Biochemist: The target is hydrogenase maturation factor HypA from Alphaproteobacteria: MHEATVVDGLIRILIARAAASEITSIVAVKVVIGRLRGLDLRQIRGCFEIFSEGTVAEGAALEIVDIETRARCRGCGADYVVPRFRFACPSCGGSDADVTAGRELHVESFEGRQGARAPARDTVAAGTAAHAAHSASRGAAERR

The starting binder is: QPPRRVRVNLRLGPSAREMLEELLRELEEMRRRAEEAGDVEEAEFLARAMGILARVLLKEMAREEAAQ

Predicted complex (target, then binder):
């Protein structure tokens, strides 16, 4: 499914960039999605909720900026909105165009809390001895 | 100290090439159905859209190659 693959990629980006910025909990994410991509935004939201579980992005608010498909007519230079892939210039009737908007698919930004609250990550849990022993048996940093 | 709330700005997305290729296949199927139904005008619009999207796909592939 398109939407599942997209969301998996978005989540991987969020995980990597949160780690690079020492963010331990993402609270909000802003993504930009162009209509030319043909994605069902309801399915994007559903996949995001499911795929973010157990990650730094769990429970994050997802804001989607939905971008109309726009084109510039190659015949007359007019800029126009393209509904449902129908490239027909309203000014001159020309059918050839350059896409000027609607191709977007990216994370614009996210917000999160930095690691002052993270006494240990899930993989390096040193907070309690009994629970640390159980966590260590799961991921086993020492067994490596 | 309370955890700091920080904003990370980026313009990074998953590779879109496969999705554009699949969209082109879907448009081709829609075009064929329009031809079978005798809807010549719709078939022509879809053929034009496919040409425009093929240019978008080529641009996306060139961007990905340049980034490697």
């Amino acid at each position: 499914m398109h939407e599942a693959t997209v969301v998996d990629g978005l989540i991987r980006i969020l995980i990597a960039r949160a780690a690079a910025s020492e963010i331990t909990s993402i609270v909000a994410v802003k993504v930009v999605i162009g209509r030319l991509r043909g994605l069902d935004l309801r399915q994007i939201r559903g996949c995001f909720e499911i795929f973010s579980e157990g990650t730094v992005a769990e429970g994050a608010a997802l804001e989607i900026v939905d971008i109309e498909t726009r084109a510039r007519c190659r015949g007359c230079g007019a800029d126009y909105v393209v509904p449902r892939f129908r490239f027909a210039c309203p000014s001159c009737g020309g059918s050839d165009a350059d896409v000027t908007a609607g191709r977007e698919l990216h994370v614009e930004s996210f917000e999160g809390r930095q690691g002052a609250r993270a006494p240990a990550r899930d993989t390096v849990a040193a907070g309690t001895a009994a629970h640390a022993a159980h966590s260590a048996s799961r991921g086993a940093a020492e067994r490596r | 100290q309370p955890p700091r709330r920080v904003r990370v700005n980026l313009r990074l997305g998953p590779s879109a090439r496969e999705m554009l290729e699949e969209l082109l296949r879907e448009l081709e199927e829609m075009r064929r159905r329009a031809e079978e139904a005798g809807d010549v005008e719709e078939a022509e619009f879809l053929a034009r859209a496919m040409g425009i999207l093929a240019r978008v796909l080529l641009k996306e592939m060139a961007r990905e190659e340049a980034a490697q």

Structural biologist: All the structures and outcomes we discuss are computed predictions, untested by experiment.

Biochemist: Binder Ile52, in the second helix, rests against target Phe87. Does binding get worse or better with I52E?

Structural biologist: Worse, the prediction says, so we keep the starting design. The variant cannot be placed reliably on the target. A charged carboxylate is probably a poor partner for that aromatic ring.

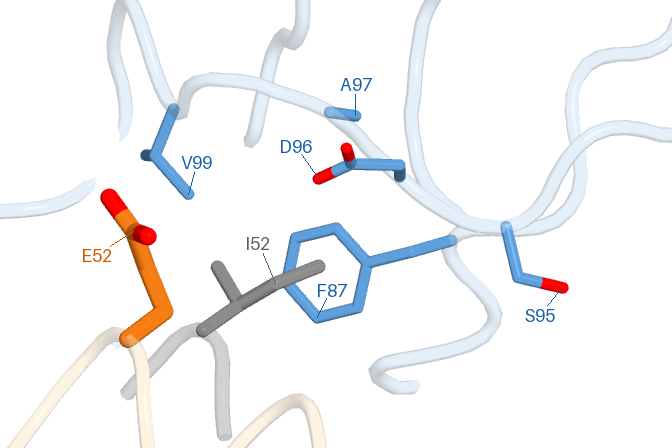
I52E near target Phe87, Asp96 and Val99, with the old side chain gray, the new one orange and target residues blue. In every panel, a dashed line is a polar contact in that particular model; the description keeps to bonds found in a majority of the models.

Biochemist: Binder Pro3 grazes target Arg113 and Gln114, binder Arg7 lies against target Ser109 and Glu111, and binder Gly13 skims target Ile13, Leu105 and His106. Would P3E, R7H and G13V together leave binding unaffected?

Structural biologist: No, predicted binding drops, and the start remains the running best. With no dependable bound structure, I cannot tell which mutation is responsible.

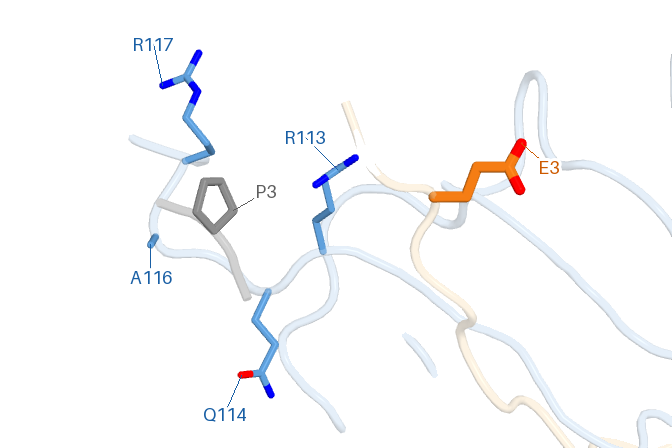
P3E, overlaid on the earlier design's pose, near target Arg113 and Gln114.

Biochemist: Binder Val6 contacts target Ile23 and Gln114 and pairs its backbone with Gly112. Binder Leu23 meets target Arg37 and Phe85, and binder Ile52 meets target Phe87. Does combining V6N, L23V and I52L undermine what the running best does well?

Structural biologist: Yes, it is predicted to, so none is kept. No clear binding arrangement emerges. Polar asparagine or shorter valine might weaken the nonpolar packing, but this step does not separate the mutations.

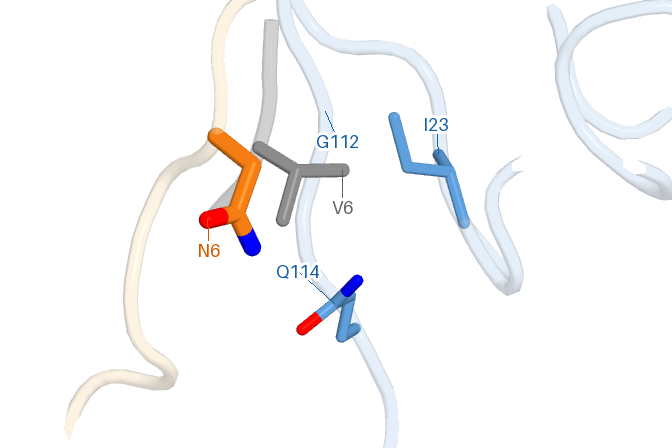
V6N beside target Ile23, Gly112 and Gln114.

Biochemist: Binder Met19, in the first helix, touches target His2, Val6 and Leu105. Would you expect M19F to help the binder engage?

Structural biologist: Yes, the predicted gain is large, and this becomes the running best. Binder Phe19 settles against target Leu36 and Arg37, and the whole binder shifts. Its Gln1, Pro3 and Arg4 gain contacts with target Arg113, Val27 and Ser21, respectively, while its Val6 leaves target Gly112 and Gln114 and its Arg7 leaves target Ser109. The rigid ring plausibly suits the leucine and the arginine's hydrocarbon stem, though the repositioning may also contribute.

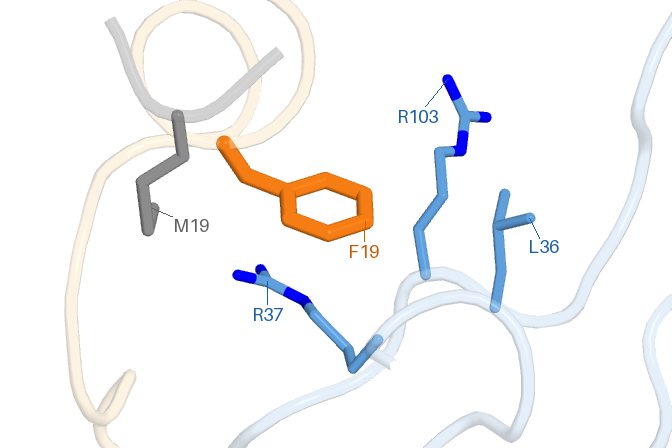
M19F, with the old binder overlaid on the new pose, near target Leu36, Arg37 and Arg103.

Biochemist: Further along that helix, binder Leu27 leans on target Phe85. Is binding better or worse with L27Y?

Structural biologist: Much worse, by prediction, so leucine stays. There is no trustworthy complex to inspect, but tyrosine may be too bulky for the space beside that ring.

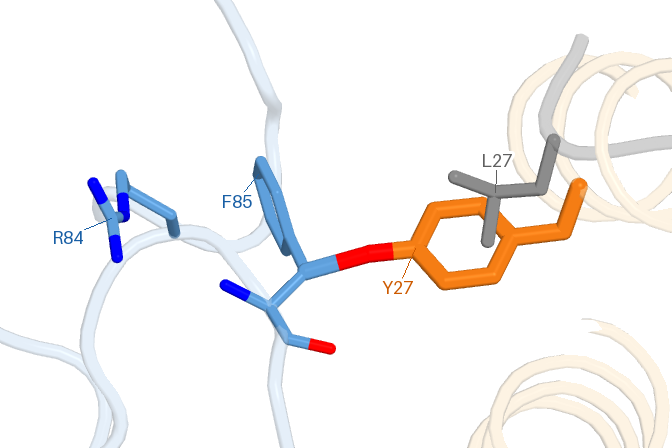
L27Y beside target Arg84 and Phe85.

Biochemist: Binder Leu53, in the second helix, now sits against target Phe85 and Phe87. Is it true that L53S makes no difference?

Structural biologist: No, computed binding falls sharply, and we keep leucine. The variant finds no convincing placement. Small, polar serine presumably leaves both rings without a hydrophobic partner at this spot.

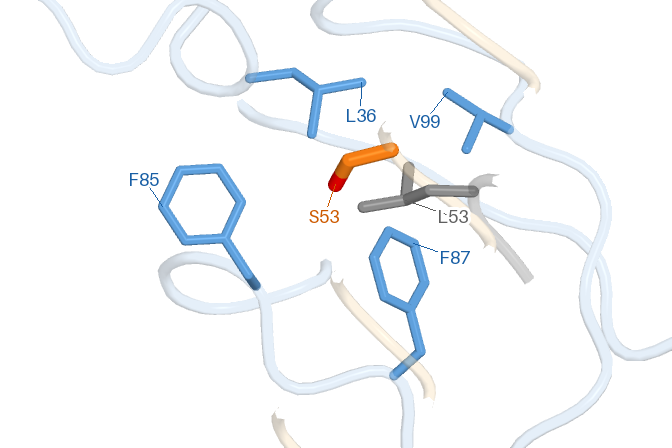
L53S among target Leu36, Phe85, Phe87 and Val99.

Biochemist: Back at binder Phe19, which covers target Leu36 and Arg37, does F19Q undermine the running best?

Structural biologist: Yes, modelled binding weakens, so phenylalanine stays. Glutamine touches and hydrogen-bonds to target Arg37 but loses Leu36. That bond apparently does not repay the lost nonpolar contact.

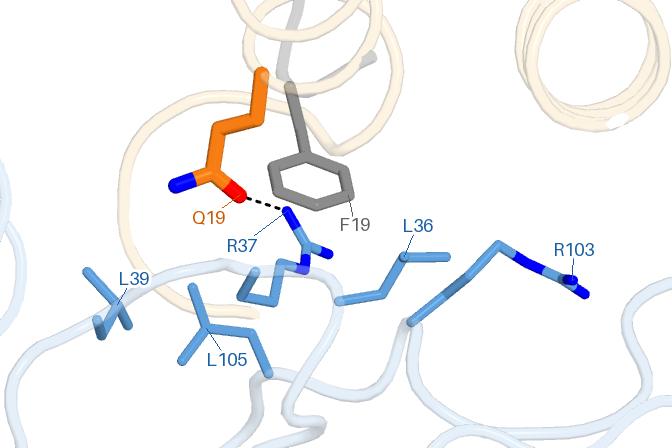
F19Q near target Leu36, Arg37 and Leu39.

Biochemist: Binder Val8 contacts target Val107 and Phe110 and pairs its backbone with Glu108. Binder Phe45 meets target Phe85 and Arg86, and binder Ala49 meets target Phe87. Should V8R, F45W and A49Y together help engagement?

Structural biologist: No, they are expected to hinder it greatly, and all are dropped. The bound geometry is uncertain. Each enlarges an interface side chain, and arginine brings charge to a hydrophobic patch, so crowding or buried charge could be responsible.

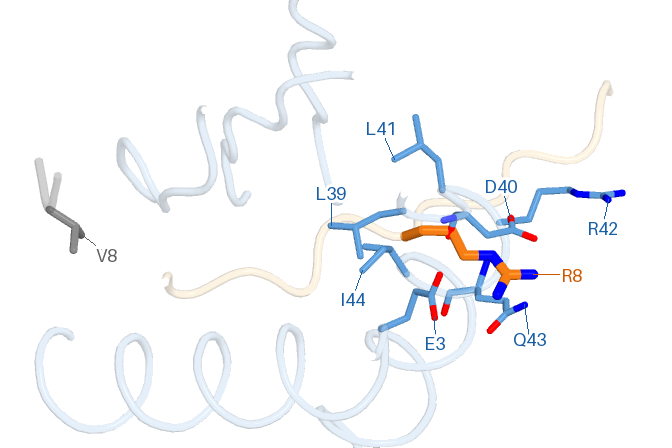
V8R, overlaid on the earlier design's pose, with target Glu3 and Leu39 through Ile44.

Biochemist: Binder Asn9 makes backbone hydrogen bonds with target Val107 and Glu108. Binder Arg11 only brushes target Ile13, Leu105 and His106, and binder Ile52 still touches target Phe87. Does binding get worse or better with N9G, R11Q and I52V?

Structural biologist: Better, according to the prediction, and all three enter the running best. Glycine keeps the backbone bonds, glutamine stays peripheral, and valine still reaches target Phe87. Binder Arg55 gains contact with target Arg74, while binder Leu23 loses target Leu36. These contacts do not explain the gain, and no single mutation can take the credit.

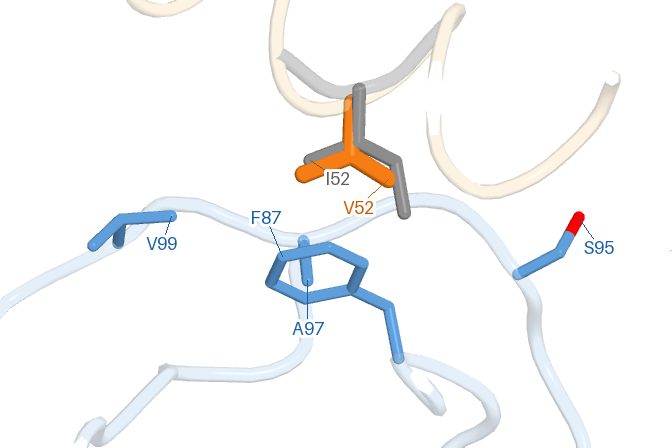
I52V near target Phe87, Ser95, Ala97 and Val99.

Biochemist: Binder Gly9 holds target Val107 and Glu108 through its backbone. Would G9S leave binding unaffected?

Structural biologist: Yes, predicted binding is essentially unchanged, so glycine stays. The pairing persists; binder Gln11 gains a hydrogen bond to the backbone of target Leu105, and binder Glu60 loses its salt bridge to target Arg103. The position seems to work through main-chain atoms, which either residue supplies.

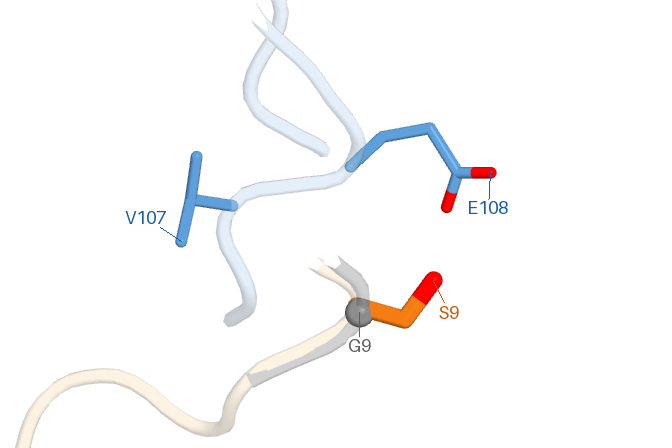
G9S beside target Val107 and Glu108.

Biochemist: Binder Leu10 touches target Ile13 and pairs its backbone with target Val107. Does L10G undercut the running best?

Structural biologist: No, it keeps pace in the predictions, though it is not carried forward. The side-chain contact goes, the pairing survives, and binder Gln11 again bonds to target Leu105. Here too, the backbone appears to matter most.

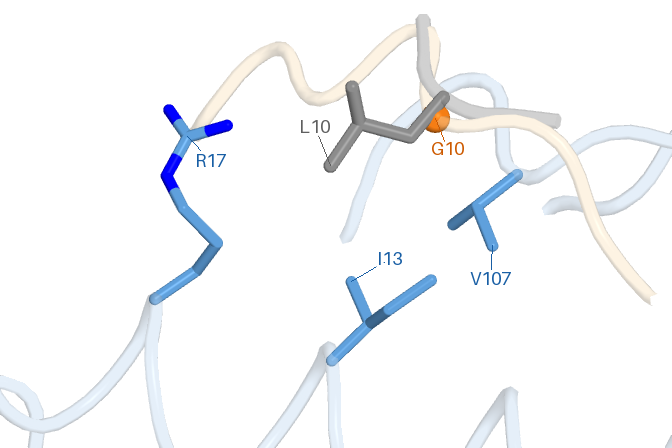
L10G near target Ile13, Arg17 and Val107.

Biochemist: Binder Leu53 currently nestles among target Leu36, Phe85 and Phe87. Would you expect L53R to help?

Structural biologist: No, I expect it to hinder engagement severely, and leucine stays. No credible docking emerges. With both serine and arginine faring badly, this patch probably needs a nonpolar side chain.

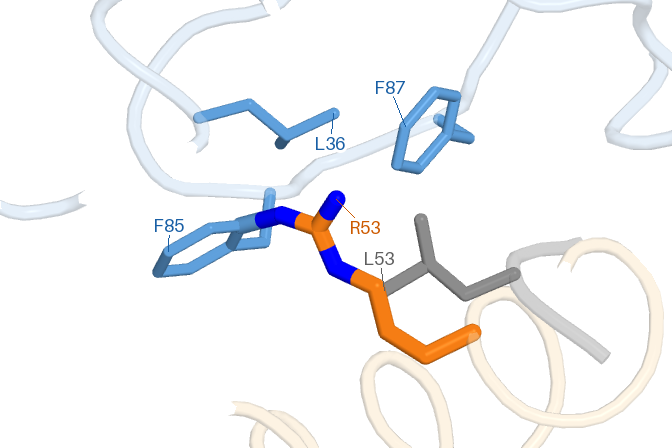
L53R among target Leu36, Phe85 and Phe87.

Biochemist: Binder Leu23 lies against target Phe85. Is the L23I variant better or worse?

Structural biologist: Most likely worse, going by the prediction, so it is set aside. Isoleucine still touches target Phe85, and binder Ala49 now does too, so the contacts offer no explanation. Its branching close to the backbone may suit the helix less well.

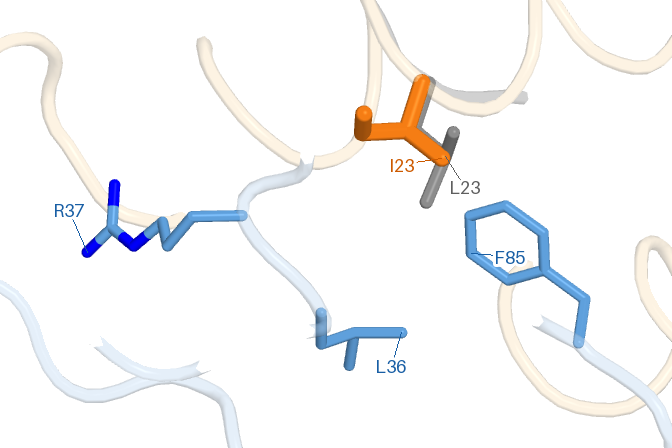
L23I near target Leu36, Arg37 and Phe85.

Biochemist: Binder Leu12 tucks against target Val6, Leu10, Leu105, His106 and Val107, with a backbone bond to Leu105. Binder Ala49 touches target Phe87, and binder Lys59 forms a salt bridge with target Asp98 near Arg74. Is binding unaffected by L12W, A49V and K59Q?

Structural biologist: No, computed binding drops steeply, and none is kept. Tryptophan retains leucine's partners and adds target Gly9, Ile13 and Val31. Valine meets target Phe85 instead of Phe87, glutamine replaces the salt bridge with a hydrogen bond, and binder Val56 loses target Arg103. More contacts need not mean a better fit: crowding or the lost charge pair could outweigh them.

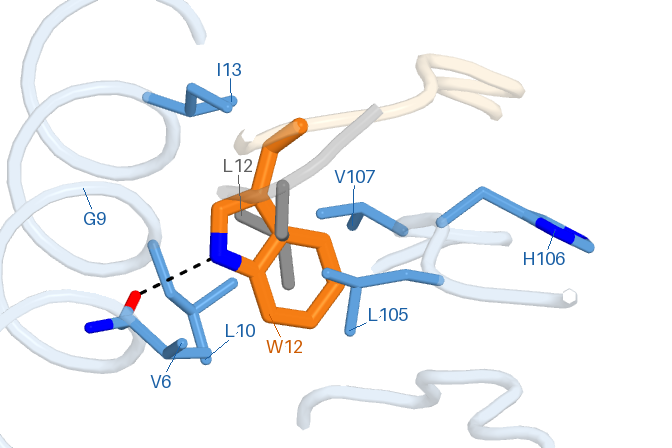
L12W among target Val6, Gly9, Leu10, Ile13, Leu105 and Val107.

Biochemist: Binder Pro3 now contacts target Val27, Glu111, Gly112 and Arg113. Binder Phe19 meets target Leu36 and Arg37, and binder Leu27 meets target Phe85. Do P3L, F19D and L27G undermine the running best?

Structural biologist: No, the variant is predicted to keep pace, without replacing it. The new leucine keeps proline's partners except target Glu111, and glycine hardly reaches target Phe85. Aspartate loses target Leu36 but hydrogen-bonds to His2 and forms a salt bridge with Arg37, which binder Ser15 and Ala16 also engage. These gains may offset the lost packing, although the mutations' separate effects are unknown.

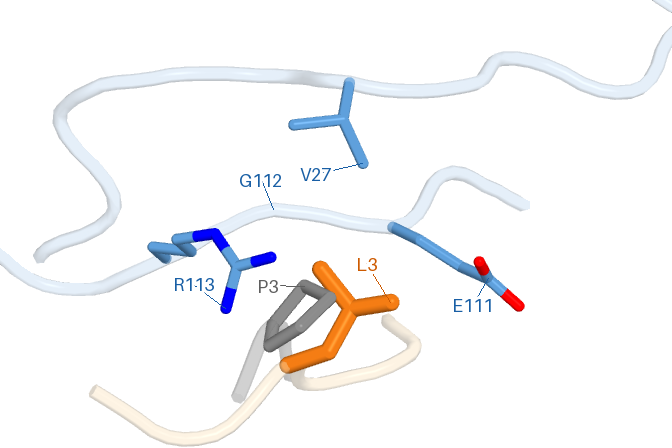
P3L beside target Val27, Glu111, Gly112 and Arg113.

Biochemist: Binder Val56, in the second helix, presses on target Val99 and Arg103. Would V56A help engagement?

Structural biologist: Yes, it is predicted to help, and it joins the running best. Alanine keeps target Val99 and releases Arg103. Binder Arg7 gains a salt bridge with target Glu108, binder Gln11 bonds to the backbone of target Leu105, and binder Arg48 reaches target Ser95. A smaller, helix-friendly residue may let the binder seat more comfortably.

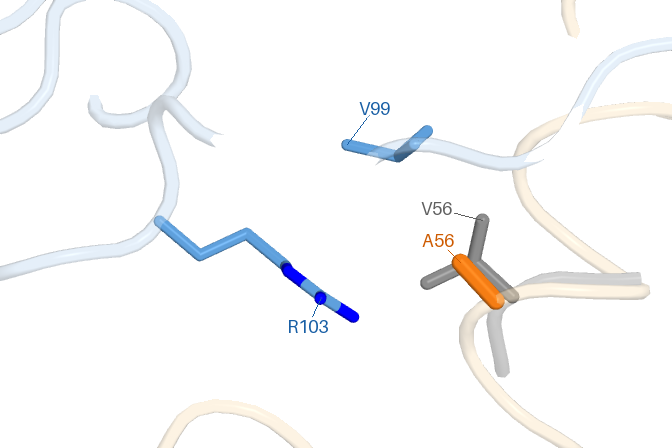
V56A beside target Val99 and Arg103.

Biochemist: Which design is best overall?

Structural biologist: The one carrying N9G, R11Q, M19F, I52V and V56A, which has a confidently modelled interface and is predicted to bind far better than the start: QPPRRVRVGLQLGPSAREFLEELLRELEEMRRRAEEAGDVEEAEFLARAMGVLARALLKEMAREEAAQ

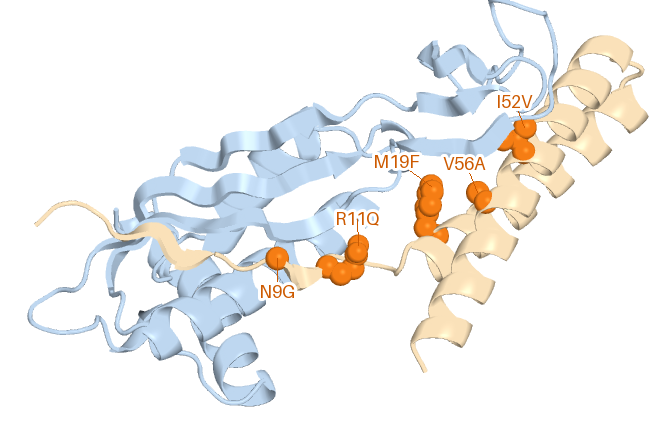
The final complex, with the target pale blue, the binder pale orange and side chains that differ from the start as orange spheres.

Biochemist: So what does this target want from a binder?

Structural biologist: The predictions favor an extended binder segment pairing its backbone with target Leu105 through Gly112. Within it, binder positions 9 and 10 tolerate small residues, while Val8 and Leu12 supply hydrophobic contacts. They also favor nonpolar helical faces against target Leu36, Phe85 and Phe87, especially leucine at binder positions 53 and 23. At binder position 19, phenylalanine beats methionine and glutamine, though aspartate paired with target Arg37 holds up in one combination. Binder position 56 prefers alanine to valine, and 52 accommodates a compact hydrophobic residue. Alongside, binder Arg55 and Lys59 complement the target's Asp96 and Asp98 patch, and binder Glu60 pairs with target Arg103.

On the binder, the predictions argue against polar or charged residues at 53, glutamate at 52, isoleucine at 23 and tyrosine at 27. Extra bulk at 8, 12, 45 and 49 also looks risky, though that evidence comes only from combined mutations.